# Refining an antibody Fv against a gp53-like domain

Target, a gp53-like domain-containing protein from Phascolarctobacterium faecium: MVYKQWGYGNSESTQTFPIKFTNSVIGIYGSKRAINYEYTFAATSITNTNFFMSTRNAEGNSRVIACNWLAIGQ

Starting antibody Fv: VH: QVQLVQSGAEVKKPGSSVKVSCRASGGDPNNLAISWVRQAPGQGLEWMGGIQVVSGATHYAQKFQGRVTITADASTSTAYMELSSLRSEDTAVYYCARESYFPSPNDGEYRRALEYWGQGTLVTVSS VL: AIRMTQSPSSVSASVGDRVTITCRASQSISDELAWYQQKPGKAPKLLIYSASSLLSGVPSRFSGSGSGTDFTLTISSLQPEDFATYYCQQSYSDSYTFGPGTKVDIK

Here is the predicted structure of the unmutated complex.
């Protein structure tokens, strides 16, 4: 069964899923709340309980940005 | 009450290596980022590199690329800095410092600064 | 790497003087500039982040300004405890750099 979970937090930190996924995480998607919209979003270090949320500017430098995220998995 | 406690002073011979530890306590464990900064006697501050302890992501100053290795143990909130092929000019106090994040005028953005510092570790390289 | 310079390298001043220190970046760093105070034998202490924001607990005689490439730290009325070395530091790049420092000595 596929579940959708979501959250809000600052990038460059671990985000915790409200409920543990029992099988695998299919995808994690996010949007930024920054005035400057030229940032990329990545989820790394993905486990069934959490992931590390990372954002970078156009020059490839890390930024700390408030983001909404959506995780889909089983 | 964020605290950073570093390992003790070391005396090393040229050509050897040194590994300095920095244990963080307090603060949010989900965003622990540690920088290493050294200061030779009578000289300024020199950023060496840093690590995001949770993700394992590292960055190194070009001057130290290839000689410095920064690692971490997330379960103990401890960062390590290893400097190899030591020379007398590596004699310095080595600091660890932890980032803090502050709201900026840009909605939803934060600025970073090194708010918390360890006590420093003197590494002396002499024959 | 983004190079940081500071001026002057040192200054002799009296208690009560206004002291201004400048910092220049080799490229725009927006407002991503911090100022640190360091006394002999001690770790640096953060004073100002985001170019102009004063850290809680830092005396109001300290102020910062600037954006882009040119930044200043001002001490409006120098006190005995302000004799120290001051460093700027950029955090725009993931590869941080410090300025060379400005030593503020008692005259």

Antibody residues carry H: for the heavy chain or L: for the light chain, and target residues have no prefix. Numbering is sequential along each chain. All structures and outcomes are computed rather than measured, so they may be mistaken.

The site combines strands and loops. CDR-H3 forms backbone hydrogen bonds with the target strand bearing Val64 and Ala66, while CDR-H1 meets Thr14 and CDR-H2 gathers around Phe52. The light chain reaches Asn61, Ser62 and Arg63. Each trial modifies the baseline, meaning the best design so far, and is compared with it.

## Trial 1

Changing H:glutamate 109 to glutamine scores far below the baseline. The glutamate hydrogen-bonds to Tyr39, but the variant cannot be placed reliably on the target. Since the side chains are similar in size, the charge or the second hydrogen-bond acceptor probably matters.

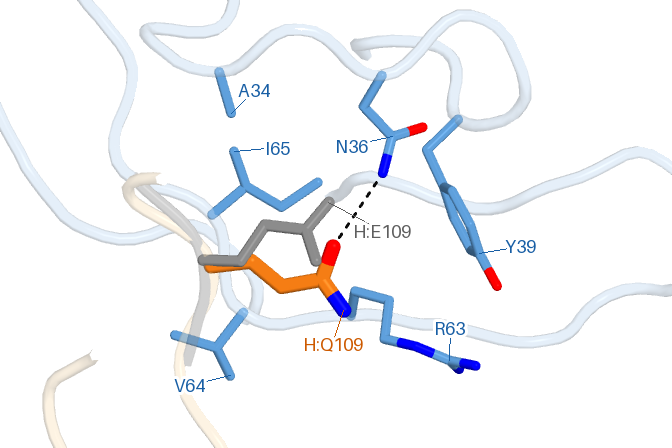
H:glutamate 109 (gray) to glutamine (orange), with target residues including Asn36, Tyr39 and Arg63 in blue. The close-ups each come from a single predicted structure, whose polar contacts are dashed; the text follows the consensus of the predictions, so the two can differ.

## Trial 2

Together, H:aspartate 107 to glutamate and H:arginine 112 to lysine score above the baseline, and both are kept. H:Asp107 grazes Ala34 and Ile35, and the glutamate is just as peripheral beside Arg33 and Ala34. H:Lys112 remains near the like-charged Arg63 but adds hydrogen bonds to the backbone and side chain of Ser62. These may explain the gain, though neither substitution is tested alone.

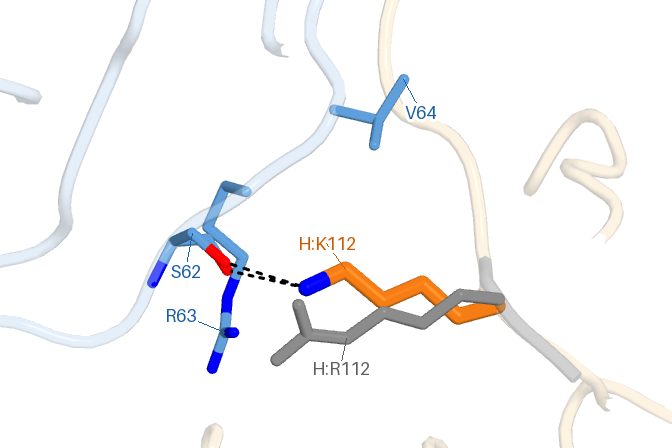
H:arginine 112 to lysine, beside target Ser62, Arg63 and Val64.

## Trial 3

With H:valine 54 to proline, the design scores above the baseline and replaces it. Both residues rest against Phe52, and H:Asn31 loses its contact with Ser13, so the contacts do not explain the improvement. Proline restricts the backbone and may steady CDR-H2 in a useful shape.

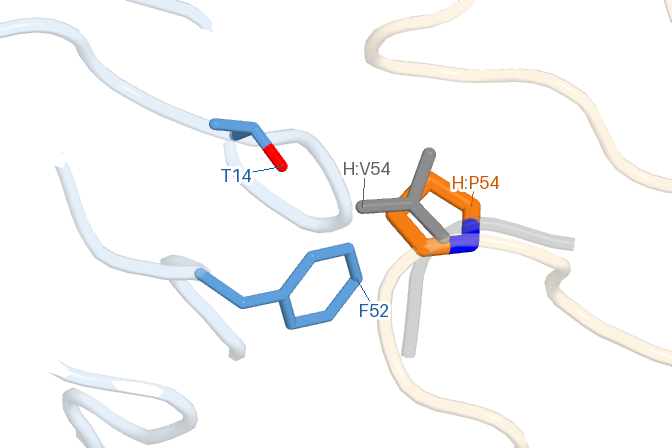
H:valine 54 to proline, with target Thr14 and Phe52.

## Trial 4

The substitution L:aspartate 94 to serine scores about level with the baseline and is not adopted. Serine retains hydrogen bonds to Asn61 and the Ser62 backbone, but gives up packing on both, a bond to the Ser62 side chain and a salt bridge with Arg56. L:Tyr92 also leaves Glu59. New hydrogen bonds from H:Gln52 to Arg56 and H:Glu109 to Asn36 may compensate.

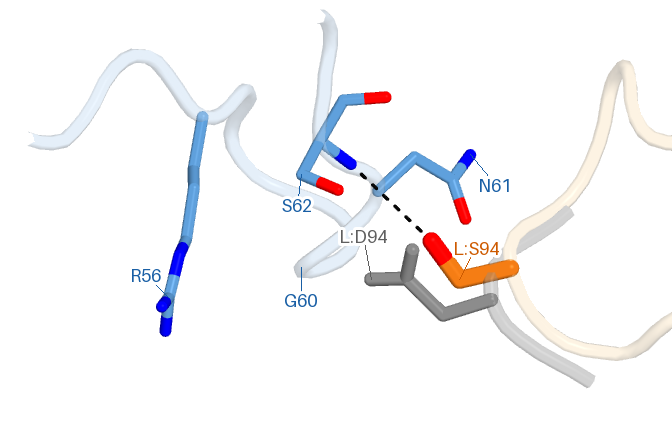
L:aspartate 94 to serine, near target Arg56, Asn61 and Ser62.

## Trial 5

Changing H:tyrosine 110 to phenylalanine leaves the score essentially unchanged, and tyrosine stays. Either ring lies against Asn10 and Val64, and the backbone hydrogen bond with Val64 persists. The hydroxyl therefore appears dispensable.

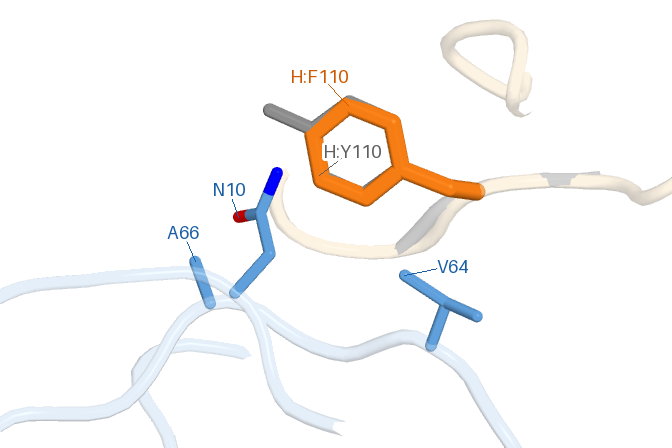
H:tyrosine 110 to phenylalanine, with target Asn10, Val64 and Ala66.

## Trial 6

Pairing H:glutamine 52 to tyrosine with L:glutamate 32 to glutamine scores far below the baseline. Beforehand, H:Gln52 touches Phe52 and L:Glu32 forms a salt bridge with Arg63. Afterward, no dependable binding arrangement emerges. The bulky ring may crowd the site or the lost charge may matter, but the effects cannot be separated.

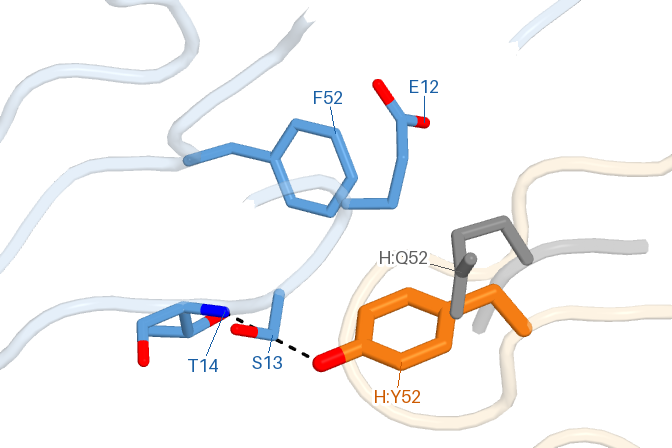
H:glutamine 52 to tyrosine, among target Glu12, Ser13, Thr14 and Phe52.

## Trial 7

A variant with H:glutamine 52 to arginine and H:proline 54 to valine scores below the baseline. Arginine keeps the Phe52 contact and adds a salt bridge, packing and a hydrogen bond at Glu12. Valine sits against Thr14, whereas proline meets Phe52. Undoing the earlier proline gain may account for the decline, which the new salt bridge does not prevent.

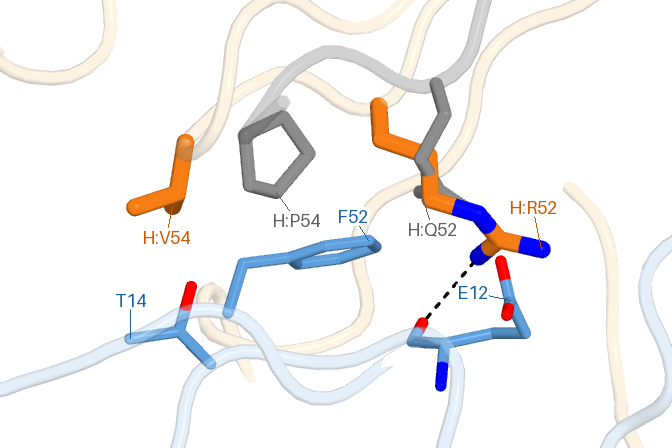
H:glutamine 52 to arginine and H:proline 54 to valine, with target Glu12, Thr14 and Phe52.

## Trial 8

Combining H:serine 55 to histidine with H:glycine 108 to leucine puts the score below the baseline. Histidine still touches Phe52, and leucine keeps the backbone bond with Ala66 while adding packing on Arg33, Ala34 and Ala66. Hydrogen bonds appear elsewhere, but H:Gln52 leaves Phe52 and L:Tyr92 leaves Glu59. Accommodating the larger side chains may cost more than the new contacts return.

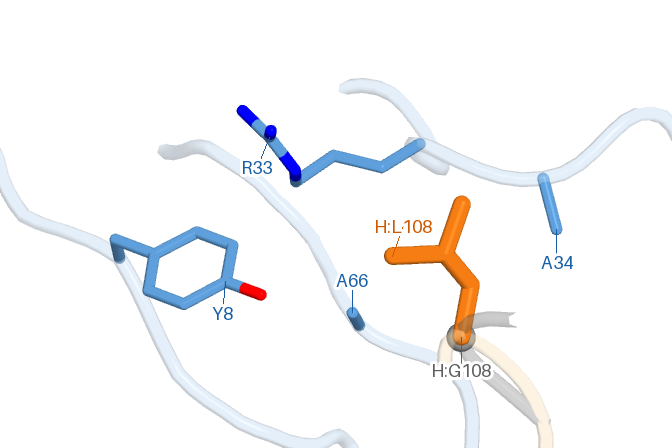
H:glycine 108 to leucine, near target Arg33, Ala34 and Ala66.

## Trial 9

The pair L:glutamate 32 to serine and L:serine 93 to histidine scores above the baseline and is carried forward. L:Ser32 gives up the Arg63 salt bridge and has no stable target contact, while L:His93, like the serine before it, only brushes Asn61.

The benefit may be indirect. L:Tyr92 trades its Glu59 contacts for a backbone hydrogen bond to Asn61, and Arg56 exchanges its salt bridge with L:Asp94 for a hydrogen bond with H:Gln52. Which substitution drives this is unknown.

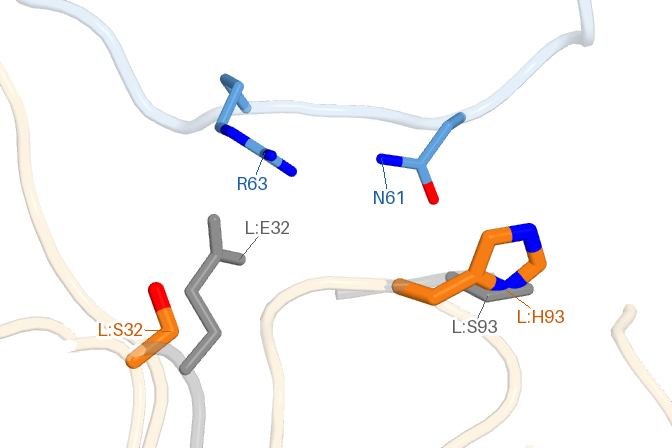
L:glutamate 32 to serine and L:serine 93 to histidine, with target Asn61 and Arg63.

## Trial 10

Introducing H:glutamine 52 to lysine and H:serine 55 to isoleucine roughly ties the baseline, so neither is kept. Glutamine hydrogen-bonds to Glu12 and Arg56 and touches Phe52. Lysine instead forms a salt bridge with Glu12 and a hydrogen bond to Ser62, but brings its positive charge close to Arg56, so attraction and repulsion may cancel. Isoleucine preserves the serine's contact with Phe52.

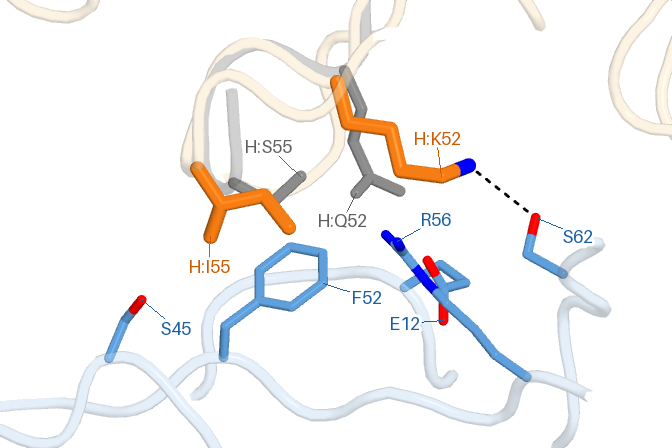
H:glutamine 52 to lysine and H:serine 55 to isoleucine, among target Glu12, Phe52, Arg56 and Ser62.

## Trial 11

With H:glutamate 107 to isoleucine and H:lysine 112 to histidine, the score falls far below the baseline. The glutamate only skims Arg33 and Ala34, while the lysine hydrogen-bonds to Ser62. The variant's placement is too uncertain to read contacts from. Histidine may lack the reach for Ser62, or isoleucine may suit a peripheral loop position poorly.

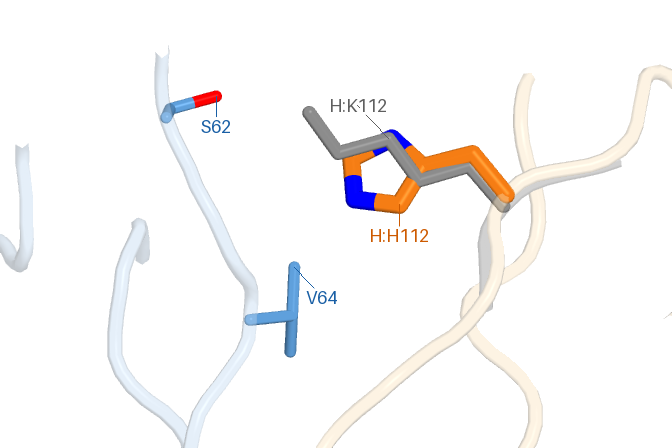
H:lysine 112 to histidine near target Ser62 and Val64, with the variant overlaid on the earlier design's pose.

## Trial 12

Changing H:asparagine 30 to leucine and L:aspartate 94 to glycine scores far below the baseline. The original residues pack and hydrogen-bond at separate places, H:Asn30 at Thr14 and L:Asp94 at Asn61 and Ser62. No trustworthy complex is predicted for the variant. Glycine removes a polar side chain and may loosen CDR-L3, although the leucine could also be responsible.

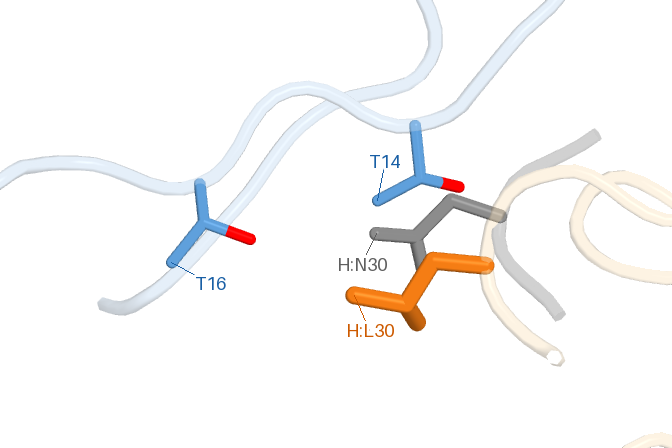
H:asparagine 30 to leucine, beside target Thr14 and Thr16.

## Trial 13

The combination of H:glutamine 52 to methionine and L:tyrosine 92 to glutamine scores below the baseline. Methionine lies against Glu12 and Phe52 but loses the hydrogen bonds to Glu12 and Arg56. L:Gln92 hydrogen-bonds to Arg63, without the tyrosine's packing there or its backbone bonds to Asn61 and Arg63. H:Arg111 also comes near the like-charged Arg63. These costs seem to outweigh new light-chain contacts with Asn61 and Arg56.

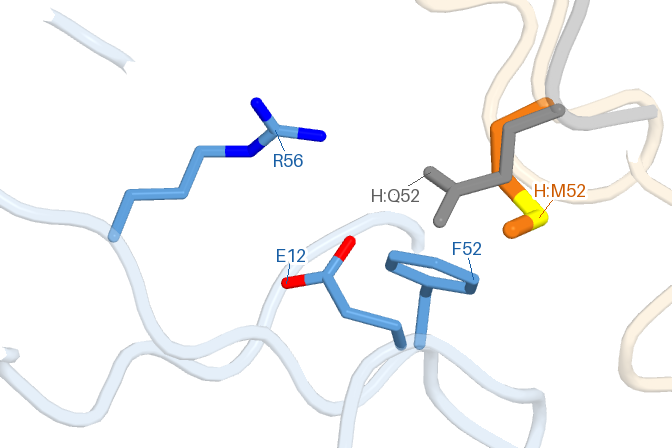
H:glutamine 52 to methionine, with target Glu12, Phe52 and Arg56.

## Trial 14

When H:lysine 112 to valine accompanies L:tyrosine 92 to glutamine, the design scores far below the baseline. Valine loses the Ser62 hydrogen bond and scarcely reaches Arg63. Of the tyrosine's contacts, glutamine keeps only the backbone bond to Arg63. The antibody shifts, gaining contacts at Asn61 and Arg33 but separating H:Asn30 from Thr14 and breaking the bond from H:Gln52 to Glu12. One or both original residues may help orient the whole Fv.

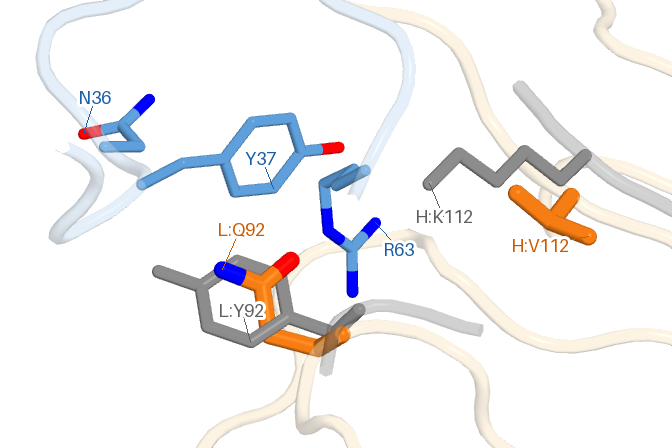
L:tyrosine 92 to glutamine and H:lysine 112 to valine, with target Asn36, Tyr37 and Arg63 and the old binder overlaid on the new pose.

## Trial 15

Together, H:glycine 108 to alanine and L:tyrosine 92 to arginine score far below the baseline. Alanine touches Ala34 but loses the backbone bond with Ala66. Arginine keeps the packing and backbone bond at Arg63, yet sets two positive charges side by side and loses the bond to Asn61. Arg56 switches from H:Gln52 back to L:Asp94. Disturbed backbone pairing and charge repulsion are both plausible causes.

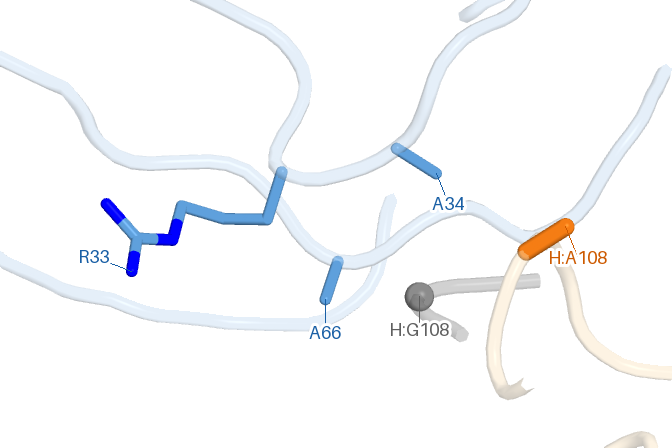
H:glycine 108 to alanine, beside target Arg33, Ala34 and Ala66.

## What this target wants from a binder

The best design comes from trial 9 and scores far above the start. It carries H:valine 54 to proline, H:aspartate 107 to glutamate, H:arginine 112 to lysine, L:glutamate 32 to serine and L:serine 93 to histidine.

Final sequence: VH: QVQLVQSGAEVKKPGSSVKVSCRASGGDPNNLAISWVRQAPGQGLEWMGGIQVPSGATHYAQKFQGRVTITADASTSTAYMELSSLRSEDTAVYYCARESYFPSPNEGEYRKALEYWGQGTLVTVSS VL: AIRMTQSPSSVSASVGDRVTITCRASQSISDSLAWYQQKPGKAPKLLIYSASSLLSGVPSRFSGSGSGTDFTLTISSLQPEDFATYYCQQSYHDSYTFGPGTKVDIK

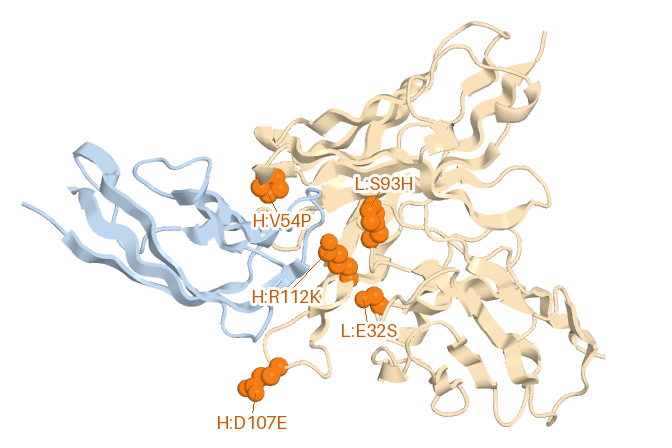
The final complex, with the target pale blue, the antibody pale orange and side chains that differ from the start as orange spheres.

The predictions favor a CDR-H3 that pairs its backbone with Ala66 and Val64, through a small H:Gly108 and an aromatic residue at H:110, either tyrosine or phenylalanine. H:Tyr101 adds packing on Val64. They also favor an acidic H:Glu109, which ends up bonded to Asn36, and a long, polar H:Lys112 reaching Ser62.

Around target Phe52, the preferred arrangement has a rigid H:Pro54 and a neutral H:Gln52 that can bond to both Glu12 and Arg56, with H:Asn30 holding Thr14. In the light chain, it has L:Tyr92 against Arg63 and a small hydrogen-bonding residue at L:94, aspartate or serine, facing Asn61 and Ser62. A salt bridge to Arg63 appears unnecessary.

The predictions argue against neutralizing H:Glu109. Less certainly, because the evidence comes from paired substitutions, they discourage enlarging H:Gly108, shortening H:Lys112, placing a bulky ring at H:52 or a positive charge at L:92, and stripping the polar side chains from H:30 and L:94. Extra contacts alone do not ensure better predicted binding, so weigh each against what it displaces.